An antibody Fv against a gene transfer agent family protein

The starting design is an antibody Fv that sits against helices and adjoining loops of a gene transfer agent family protein from Hyphomicrobiales, mainly through CDR-H2, with help from CDR-H3 and CDR-L3. All the structures and effects described here are model predictions, and none has been checked by experiment.

Target: MANRYRGEASLETPDGALTLRLSLDALARLETAFNVETLGALTETLVGGDLTAHQLQTVLLEALVAGGDVDRPKAEARLRQIGTPLTLRQAYVDLMRATFAP

Starting design: VH: QVQLLQGGAGLLKPSETLSLTCAVYGGSFGIKVLSWIRQPPGKGLEWIGEILEYISSNYNPSLESRISISVDTSKNQVFLRVRFVTAADTAVYFCSGGTDYNGDAYYFDIWGQGTMVTVSS VL: DIVMTQSPLSLPVTPGEPASISCRSSQSLLLSNGNNNLVWYLQKPGQAPHLLIYLASNRFSGVPGRFSGSGSGTDFTLKISRVEVEDVGVYYCMQAGDFTLTFGQGTKLEIK

A model of the two together, with the target as the first chain:
Amino acid sequence: MANRYRGEASLETPDGALTLRLSLDALARLETAFNVETLGALTETLVGGDLTAHQLQTVLLEALVAGGDVDRPKAEARLRQIGTPLTLRQAYVDLMRATFAP
Amino acid sequence: QVQLLQGGAGLLKPSETLSLTCAVYGGSFGIKVLSWIRQPPGKGLEWIGEILEYISSNYNPSLESRISISVDTSKNQVFLRVRFVTAADTAVYFCSGGTDYNGDAYYFDIWGQGTMVTVSS
Amino acid sequence: DIVMTQSPLSLPVTPGEPASISCRSSQSLLLSNGNNNLVWYLQKPGQAPHLLIYLASNRFSGVPGRFSGSGSGTDFTLKISRVEVEDVGVYYCMQAGDFTLTFGQGTKLEIK
Repeated sequence: MANRYRGEASLETPDGALTLRLSLDALARLETAFNVETLGALTETLVGGDLTAHQLQTVLLEALVAGGDVDRPKAEARLRQIGTPLTLRQAYVDLMRATFAP
Repeated sequence: QVQLLQGGAGLLKPSETLSLTCAVYGGSFGIKVLSWIRQPPGKGLEWIGEILEYISSNYNPSLESRISISVDTSKNQVFLRVRFVTAADTAVYFCSGGTDYNGDAYYFDIWGQGTMVTVSS
Repeated sequence: DIVMTQSPLSLPVTPGEPASISCRSSQSLLLSNGNNNLVWYLQKPGQAPHLLIYLASNRFSGVPGRFSGSGSGTDFTLKISRVEVEDVGVYYCMQAGDFTLTFGQGTKLEIK
């Protein structure tokens, strides 16, 4: 179960909840994926919330892997299997609140 | 009761920036999703884009290079900007929203009155 | 994008008679939990649209019982059991099964 006090959010599935979080390693991978040079630039992009559908799914993939319930090959399949646009966008909002909101 | 009241420009010249406002009344932000939908005269509805809980924007790919949706929480307002307008952008523009937006349902149960925007040819 | 196709595009009816409007999607709207991301709106003349049906079959609060929605997957129907004069307007289906939301072309219901 995700814990907001630890910067975690939850992706709800029929089989139970999967943990999402933005570890330092996840952030580093996202810097590369978004072609940004600094964590500050990445943070502005994520907080701005103006991501394409592909970018949003990329963030959720890295967060799911960093959450520790699923390894990378399985994480891609899990997102495709259970990730509806509505579910994915709500999970993204929850992740941003857990990571950046006061 | 949550209400949406629209404002903004009505007549534009080509290449100008369309700027529309949607004011949210009846709660600070009781609406979880706020969307912009347009309707050219005599035509159907086209979803432009939306913002979920003022964090996650989602845009119609056909327009995403020209549009932005933003929020000013101090004024309880949501904005639509459409850059480089042409006659094809002539339409009534609606803001709309959902007050209960959980993982199963996705619908617009609150609508503004609409703003007619004309772009001269 | 998911293409939404409505039929008929024009539907003249006599008050008191039933009406039926079809909406077909180019891709399935069926979710893993059994719900369908299909919504129906009515736009009365000179007004903004208003919500009738969500998740294919759920009547929104305050919508008269004569309206019902059905269907699953790619084929959906809105039915009005007894058309009343205030039901005139344009009916739209909308899908929310993709990141891009799309509407059907609209069905204009009018009194004969």

Numbering is sequential along each chain. Binder residues carry VH or VL, and unlabelled residues belong to the target. Each variant is compared with its parent, the best design so far.

Target R89 is surrounded by CDR-H2: VH E50 forms a salt bridge with it, VH L52 and VH N58 pack against it, and the VH S56 backbone hydrogen-bonds to it. Further along that helix, VH L52, VH E53 and VH I55 cover V93, while VH E53 also bonds to Q90 and pairs with R97. VH S57 and VH Y59 hold the loop at G49 and D50. VH Y101 and VH Y106 rest on L86, and VL F99 lies against A53, Q57, P85, L88 and R89.

Once VH L52I + VH S57R is introduced, the predicted interaction is severely undermined, and no reliable pose emerges. In the parent, the leucine covers R89 and V93 and the serine pairs backbone to backbone with G49. Branching nearer the backbone could spoil the first fit, or a long arginine could crowd the second.

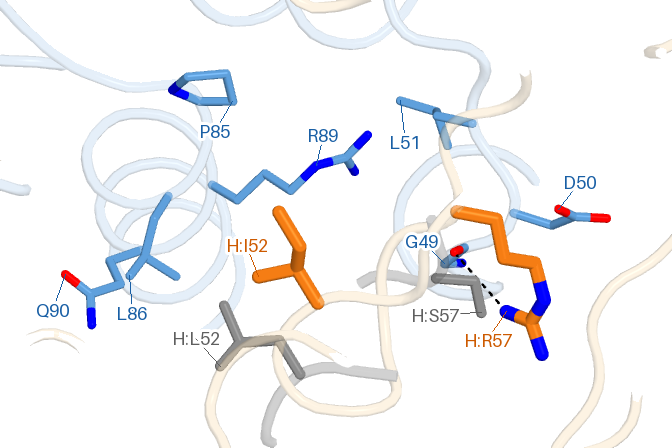
VH L52I + VH S57R near target G49, D50 and R89, with old side chains gray, new ones orange and target residues blue. The close-ups each come from a single predicted structure, whose polar contacts are dashed; some don't hold up in repeat predictions, and the text doesn't count them.

VH I55P + VH S56N gives a much worse predicted binder, again without a dependable placement. The parent's isoleucine packs on V93 and R97, beside the backbone bond from VH S56 to R89. Proline restricts the backbone and may distort this stretch, though asparagine could also be responsible.

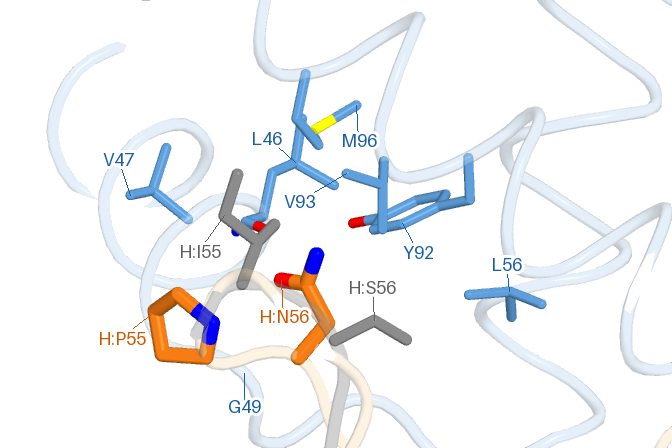
VH I55P + VH S56N beside target Y92, V93 and M96.

Upon VH S57T + VL L31I, the complex is predicted to form more readily, and this variant becomes the parent. Threonine keeps the backbone pairing with G49 and adds hydrogen bonds to the G49 backbone and to D50, partners well suited to a small hydroxyl side chain. In CDR-L1, isoleucine packs against T84, which leucine only grazed. Either gain could account for the result.

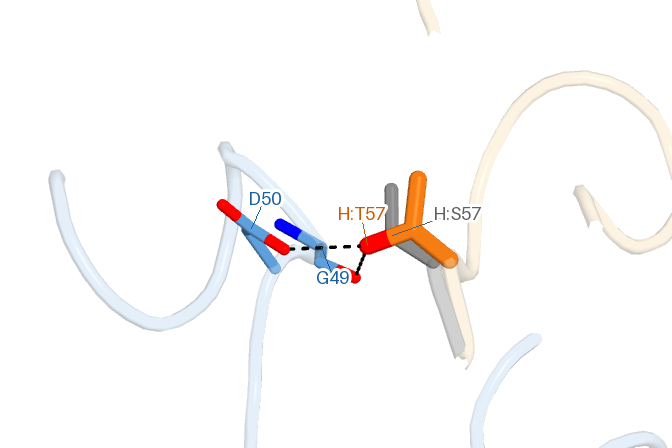
VH S57T with target G49 and D50.

Following VH E53D + VH Y101I, computed affinity is roughly maintained, and the parent stays. The shorter aspartate still reaches Q90, V93 and the charge of R97, although it no longer packs on that arginine. Isoleucine covers L86 as tyrosine did, suggesting that a ring is dispensable there. VL F99 loses a contact that it makes with L56 in the parent.

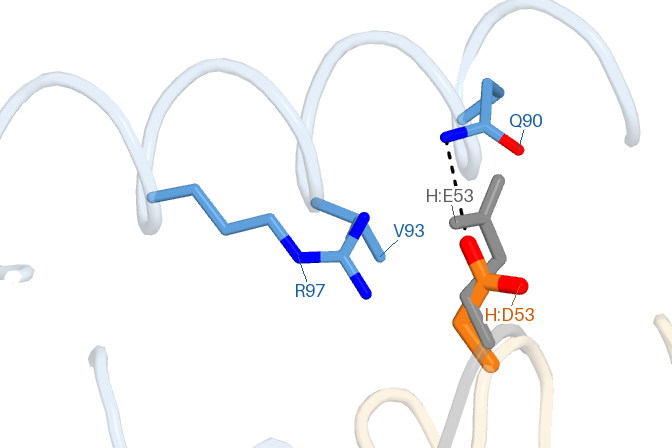
VH E53D with target Q90, V93 and R97.

The modelled grip of the VH I55M + VH S56V + VL F99W variant loosens sharply, leaving no trustworthy pose. These changes disturb the packing on V93 and R97, the serine beside R89, and the ring on the patch around P85 and L88 all at once, so the cause cannot be assigned from this variant.

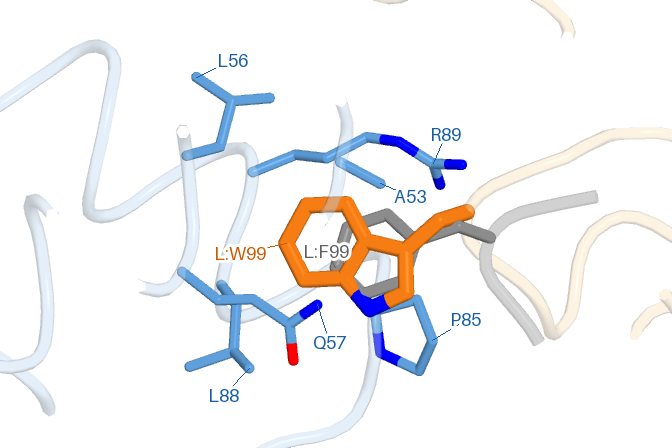
VL F99W among target A53, L56, Q57, P85, L88 and R89.

The VL G97F + VL F99W variant is a stronger predicted binder than the parent and replaces it. VL F97 only brushes P85, as glycine did. Tryptophan takes over the contacts with A53, Q57, P85, L88 and R89, though not with L56 in this model. Its broader ring may fill this largely nonpolar patch better, but the contacts do not establish that. Since tryptophan is accommodated here, the previous loss probably involved the CDR-H2 changes.

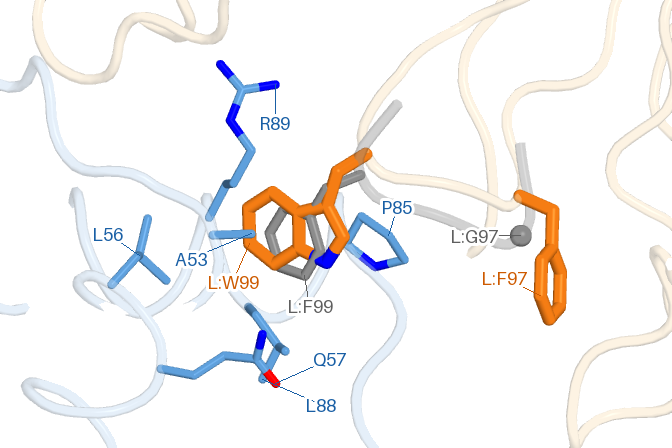
VL G97F + VL F99W near target A53, Q57, P85 and L88.

Once VH I55M + VH T57S is in place, the computed interaction is weakened, and the parent is kept. Methionine stays on V93 but trades R97 for M96, and VH S56 loses a hydrogen bond to R89. Serine retains the bonds that threonine made to G49 and D50, so those do not require the methyl group. The altered packing makes methionine the likelier cause.

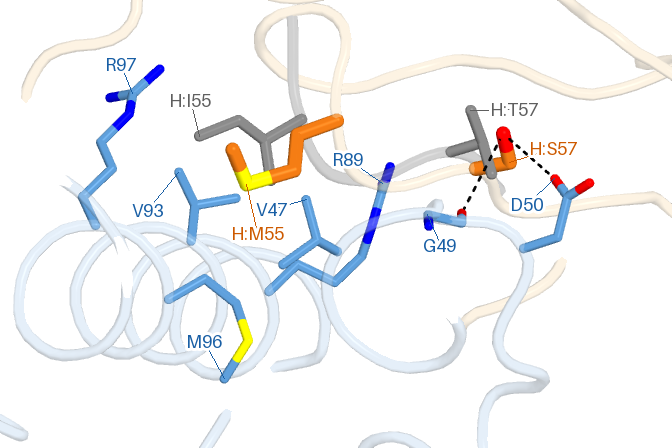
VH I55M + VH T57S with target G49, D50, V93, M96 and R97.

VH E53H + VL I31Q + VL W99Y yields a far poorer binder in the prediction, with no convincing pose. Histidine removes the charge paired with R97, glutamine puts a polar group where isoleucine met T84, and tyrosine brings a smaller ring and a hydroxyl to the tryptophan's patch. Any of these might contribute.

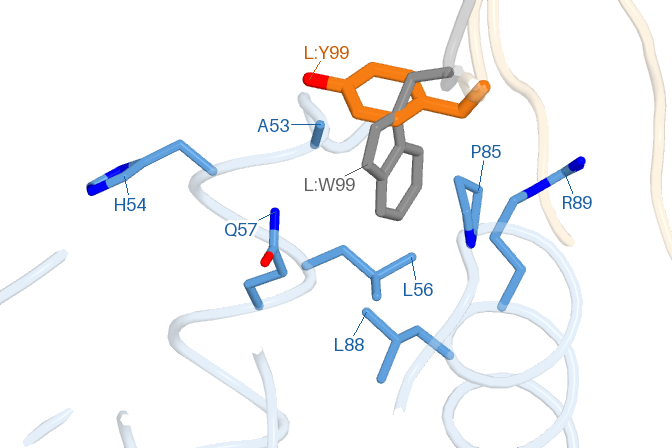
VL W99Y, laid onto the parent's pose, near target A53, L56, P85 and L88.

Upon VH I55Q + VH S56E + VL W99M, the modelled complex forms much less readily, and its geometry is uncertain. Glutamine replaces the hydrocarbon on V93, glutamate replaces a serine that bonds to R89 through both backbone and side chain, and methionine removes the flat CDR-L3 ring. An acid near R89 might seem attractive, but it evidently does not rescue this combination.

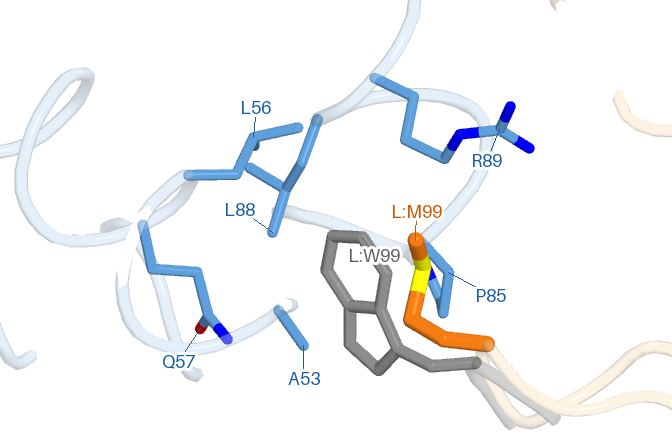
VL W99M, superposed on the parent's pose, near target A53, L56, P85 and L88.

Predicted affinity following VH S56L + VH A105Y decreases. Leucine packs on target L56, R89 and Y92 but gives up the serine's hydrogen bonds to R89. VH I55 gains a backbone bond to G48, while VH T57 loses its backbone pairing with G49 and VL W99 loses Q57. This suggests that the extra bulk shifts CDR-H2. In CDR-H3, tyrosine merely skims L86, as alanine did.

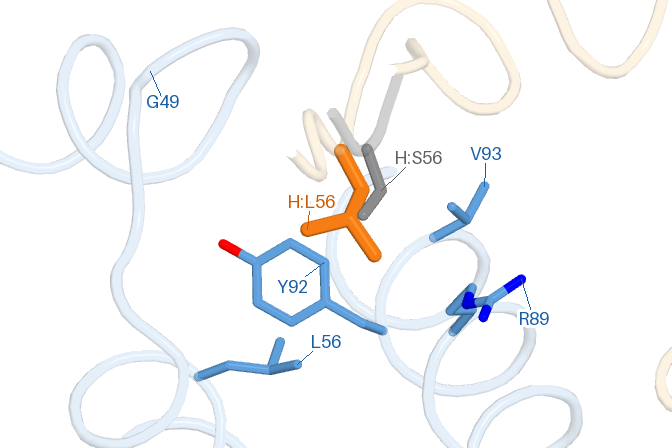
VH S56L with target L56, R89 and Y92.

The computed grip of the VH F29E + VH Y101F + VL A96T variant neither tightens nor loosens appreciably, so the parent stands. Phenylalanine packs on L86 just as tyrosine did, implying that the hydroxyl adds little. The other positions, in CDR-H1 and CDR-L3, make no consistent contact before or after.

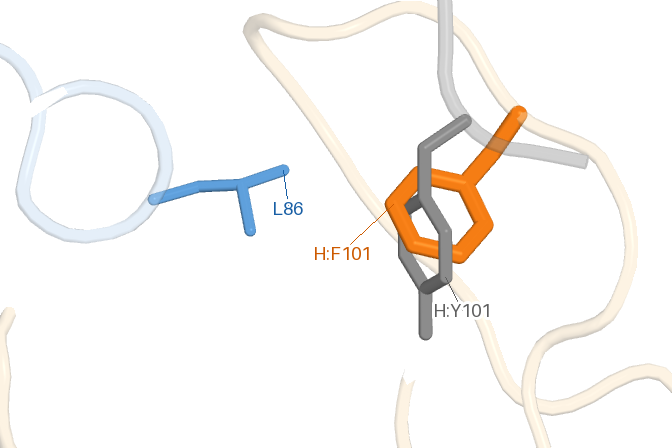
VH Y101F against target L86.

The VH S56T + VH N58V variant is predicted to be a far weaker binder than the parent, and it finds no credible pose. Both original residues contact R89, and both replacements branch close to the backbone, where room may be short. Even a retained hydroxyl at VH 56 is not enough in this pairing.

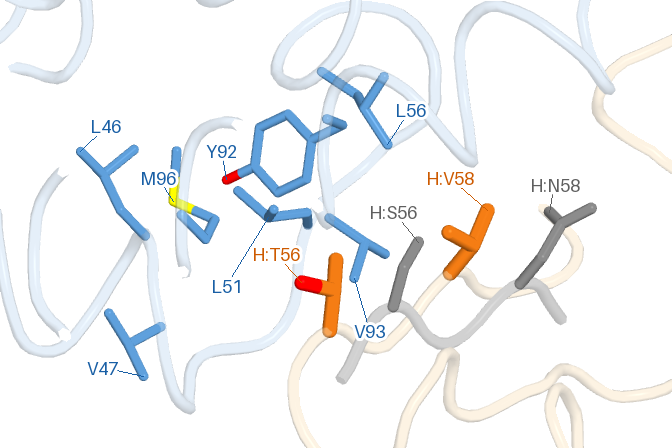
VH S56T + VH N58V near target L51, L56 and Y92.

Once VH N58L + VH Y101F + VH Y106E is made, the predicted interaction is strengthened, and this becomes the parent. Leucine packs on R89 as asparagine did, and phenylalanine stays on L86. Glutamate gives up the tyrosine's packing on L86 and only lightly touches L86 and R89. Its charge may complement the nearby arginine, but no salt bridge appears, and the contacts leave the gain unexplained.

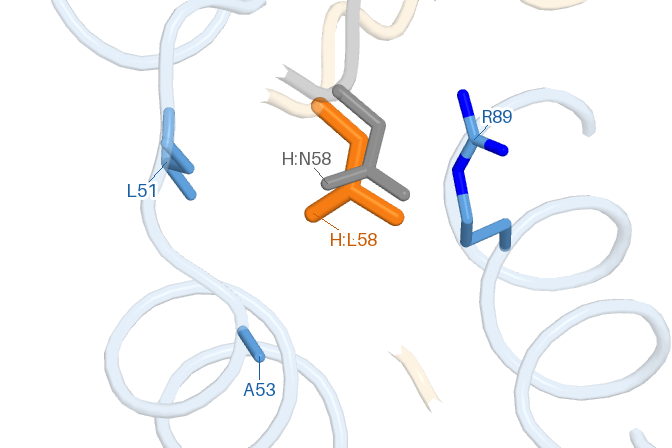
VH N58L with target L51, A53 and R89.

VH E53G + VL L101I brings essentially no change in predicted binding, and is not carried forward. Glycine loses the bond to Q90, the packing on V93 and R97, and the salt bridge, leaving a backbone bond to R97. VL 101 has no lasting contact either way. VH L52 gains L86, while VL I31 loses T84 and VL W99 loses L56, which it contacts in this parent. The salt bridge thus seems dispensable, perhaps because an exposed ion pair competes with water.

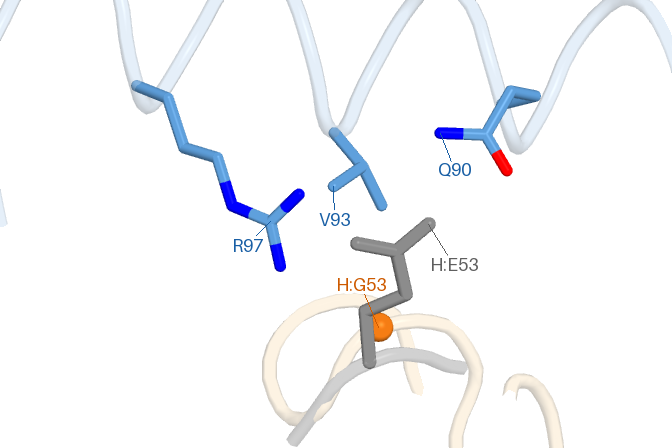
VH E53G with target Q90, V93 and R97.

Upon VH L58N + VL A96T + VL L101I, the complex is expected to form about as readily, and the parent remains. Asparagine packs on R89 in leucine's place, and the VL changes stay clear of the target. Again VH L52 gains L86 and VL W99 loses L56. With both this reversion and VH Y101F appearing in neutral variants, VH Y106E is a plausible source of the earlier gain, though it is never tested alone.

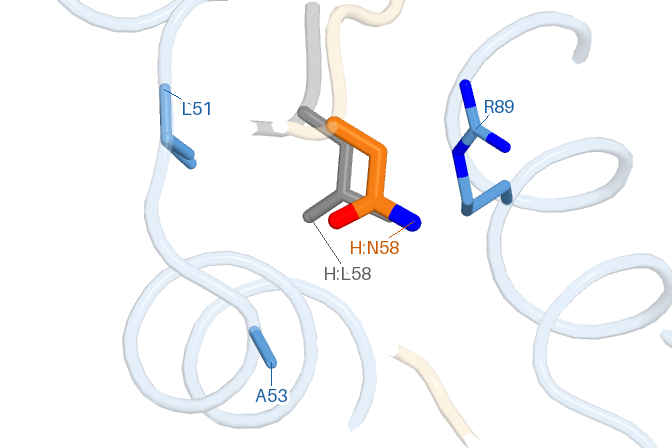
VH L58N with target L51, A53 and R89.

The best design therefore carries VH S57T + VH N58L + VH Y101F + VH Y106E + VL L31I + VL G97F + VL F99W. It is predicted to bind far better than the start, with moderate confidence in the interface.

Final design: VH: QVQLLQGGAGLLKPSETLSLTCAVYGGSFGIKVLSWIRQPPGKGLEWIGEILEYISTLYNPSLESRISISVDTSKNQVFLRVRFVTAADTAVYFCSGGTDFNGDAEYFDIWGQGTMVTVSS VL: DIVMTQSPLSLPVTPGEPASISCRSSQSLLISNGNNNLVWYLQKPGQAPHLLIYLASNRFSGVPGRFSGSGSGTDFTLKISRVEVEDVGVYYCMQAFDWTLTFGQGTKLEIK

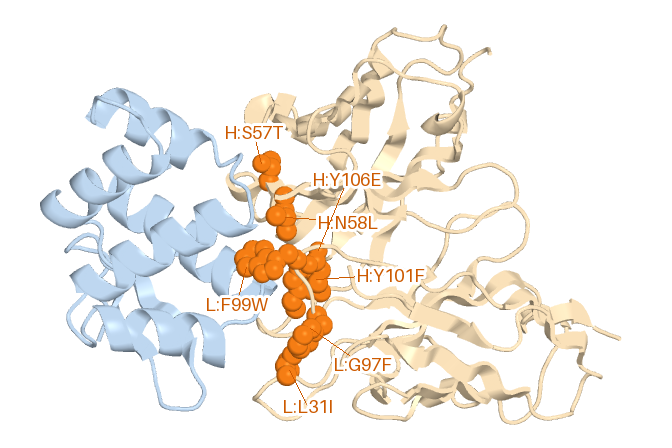
The final complex, with the target pale blue, the binder pale orange and side chains that differ from the start as orange spheres.

The predictions favor a binder that encloses target R89, with an acid at VH 50 (never varied), leucine at VH 52, serine at VH 56 and leucine or asparagine at VH 58. They favor isoleucine at VH 55 over V93 and R97, and a small hydroxyl residue at VH 57 for G49 and D50, with threonine in the best design. The patch around A53, P85 and L88 suits a large aromatic at VL 99, L86 a hydrophobic side chain at VH 101, and T84 isoleucine at VL 31. VL F97 and VH E106 accompany gains despite little contact, while VH 53 tolerates aspartate or glycine. The main thing to avoid is replacing VH I55 or VH S56: every variant that does so is predicted to bind less well, although always in company with other changes.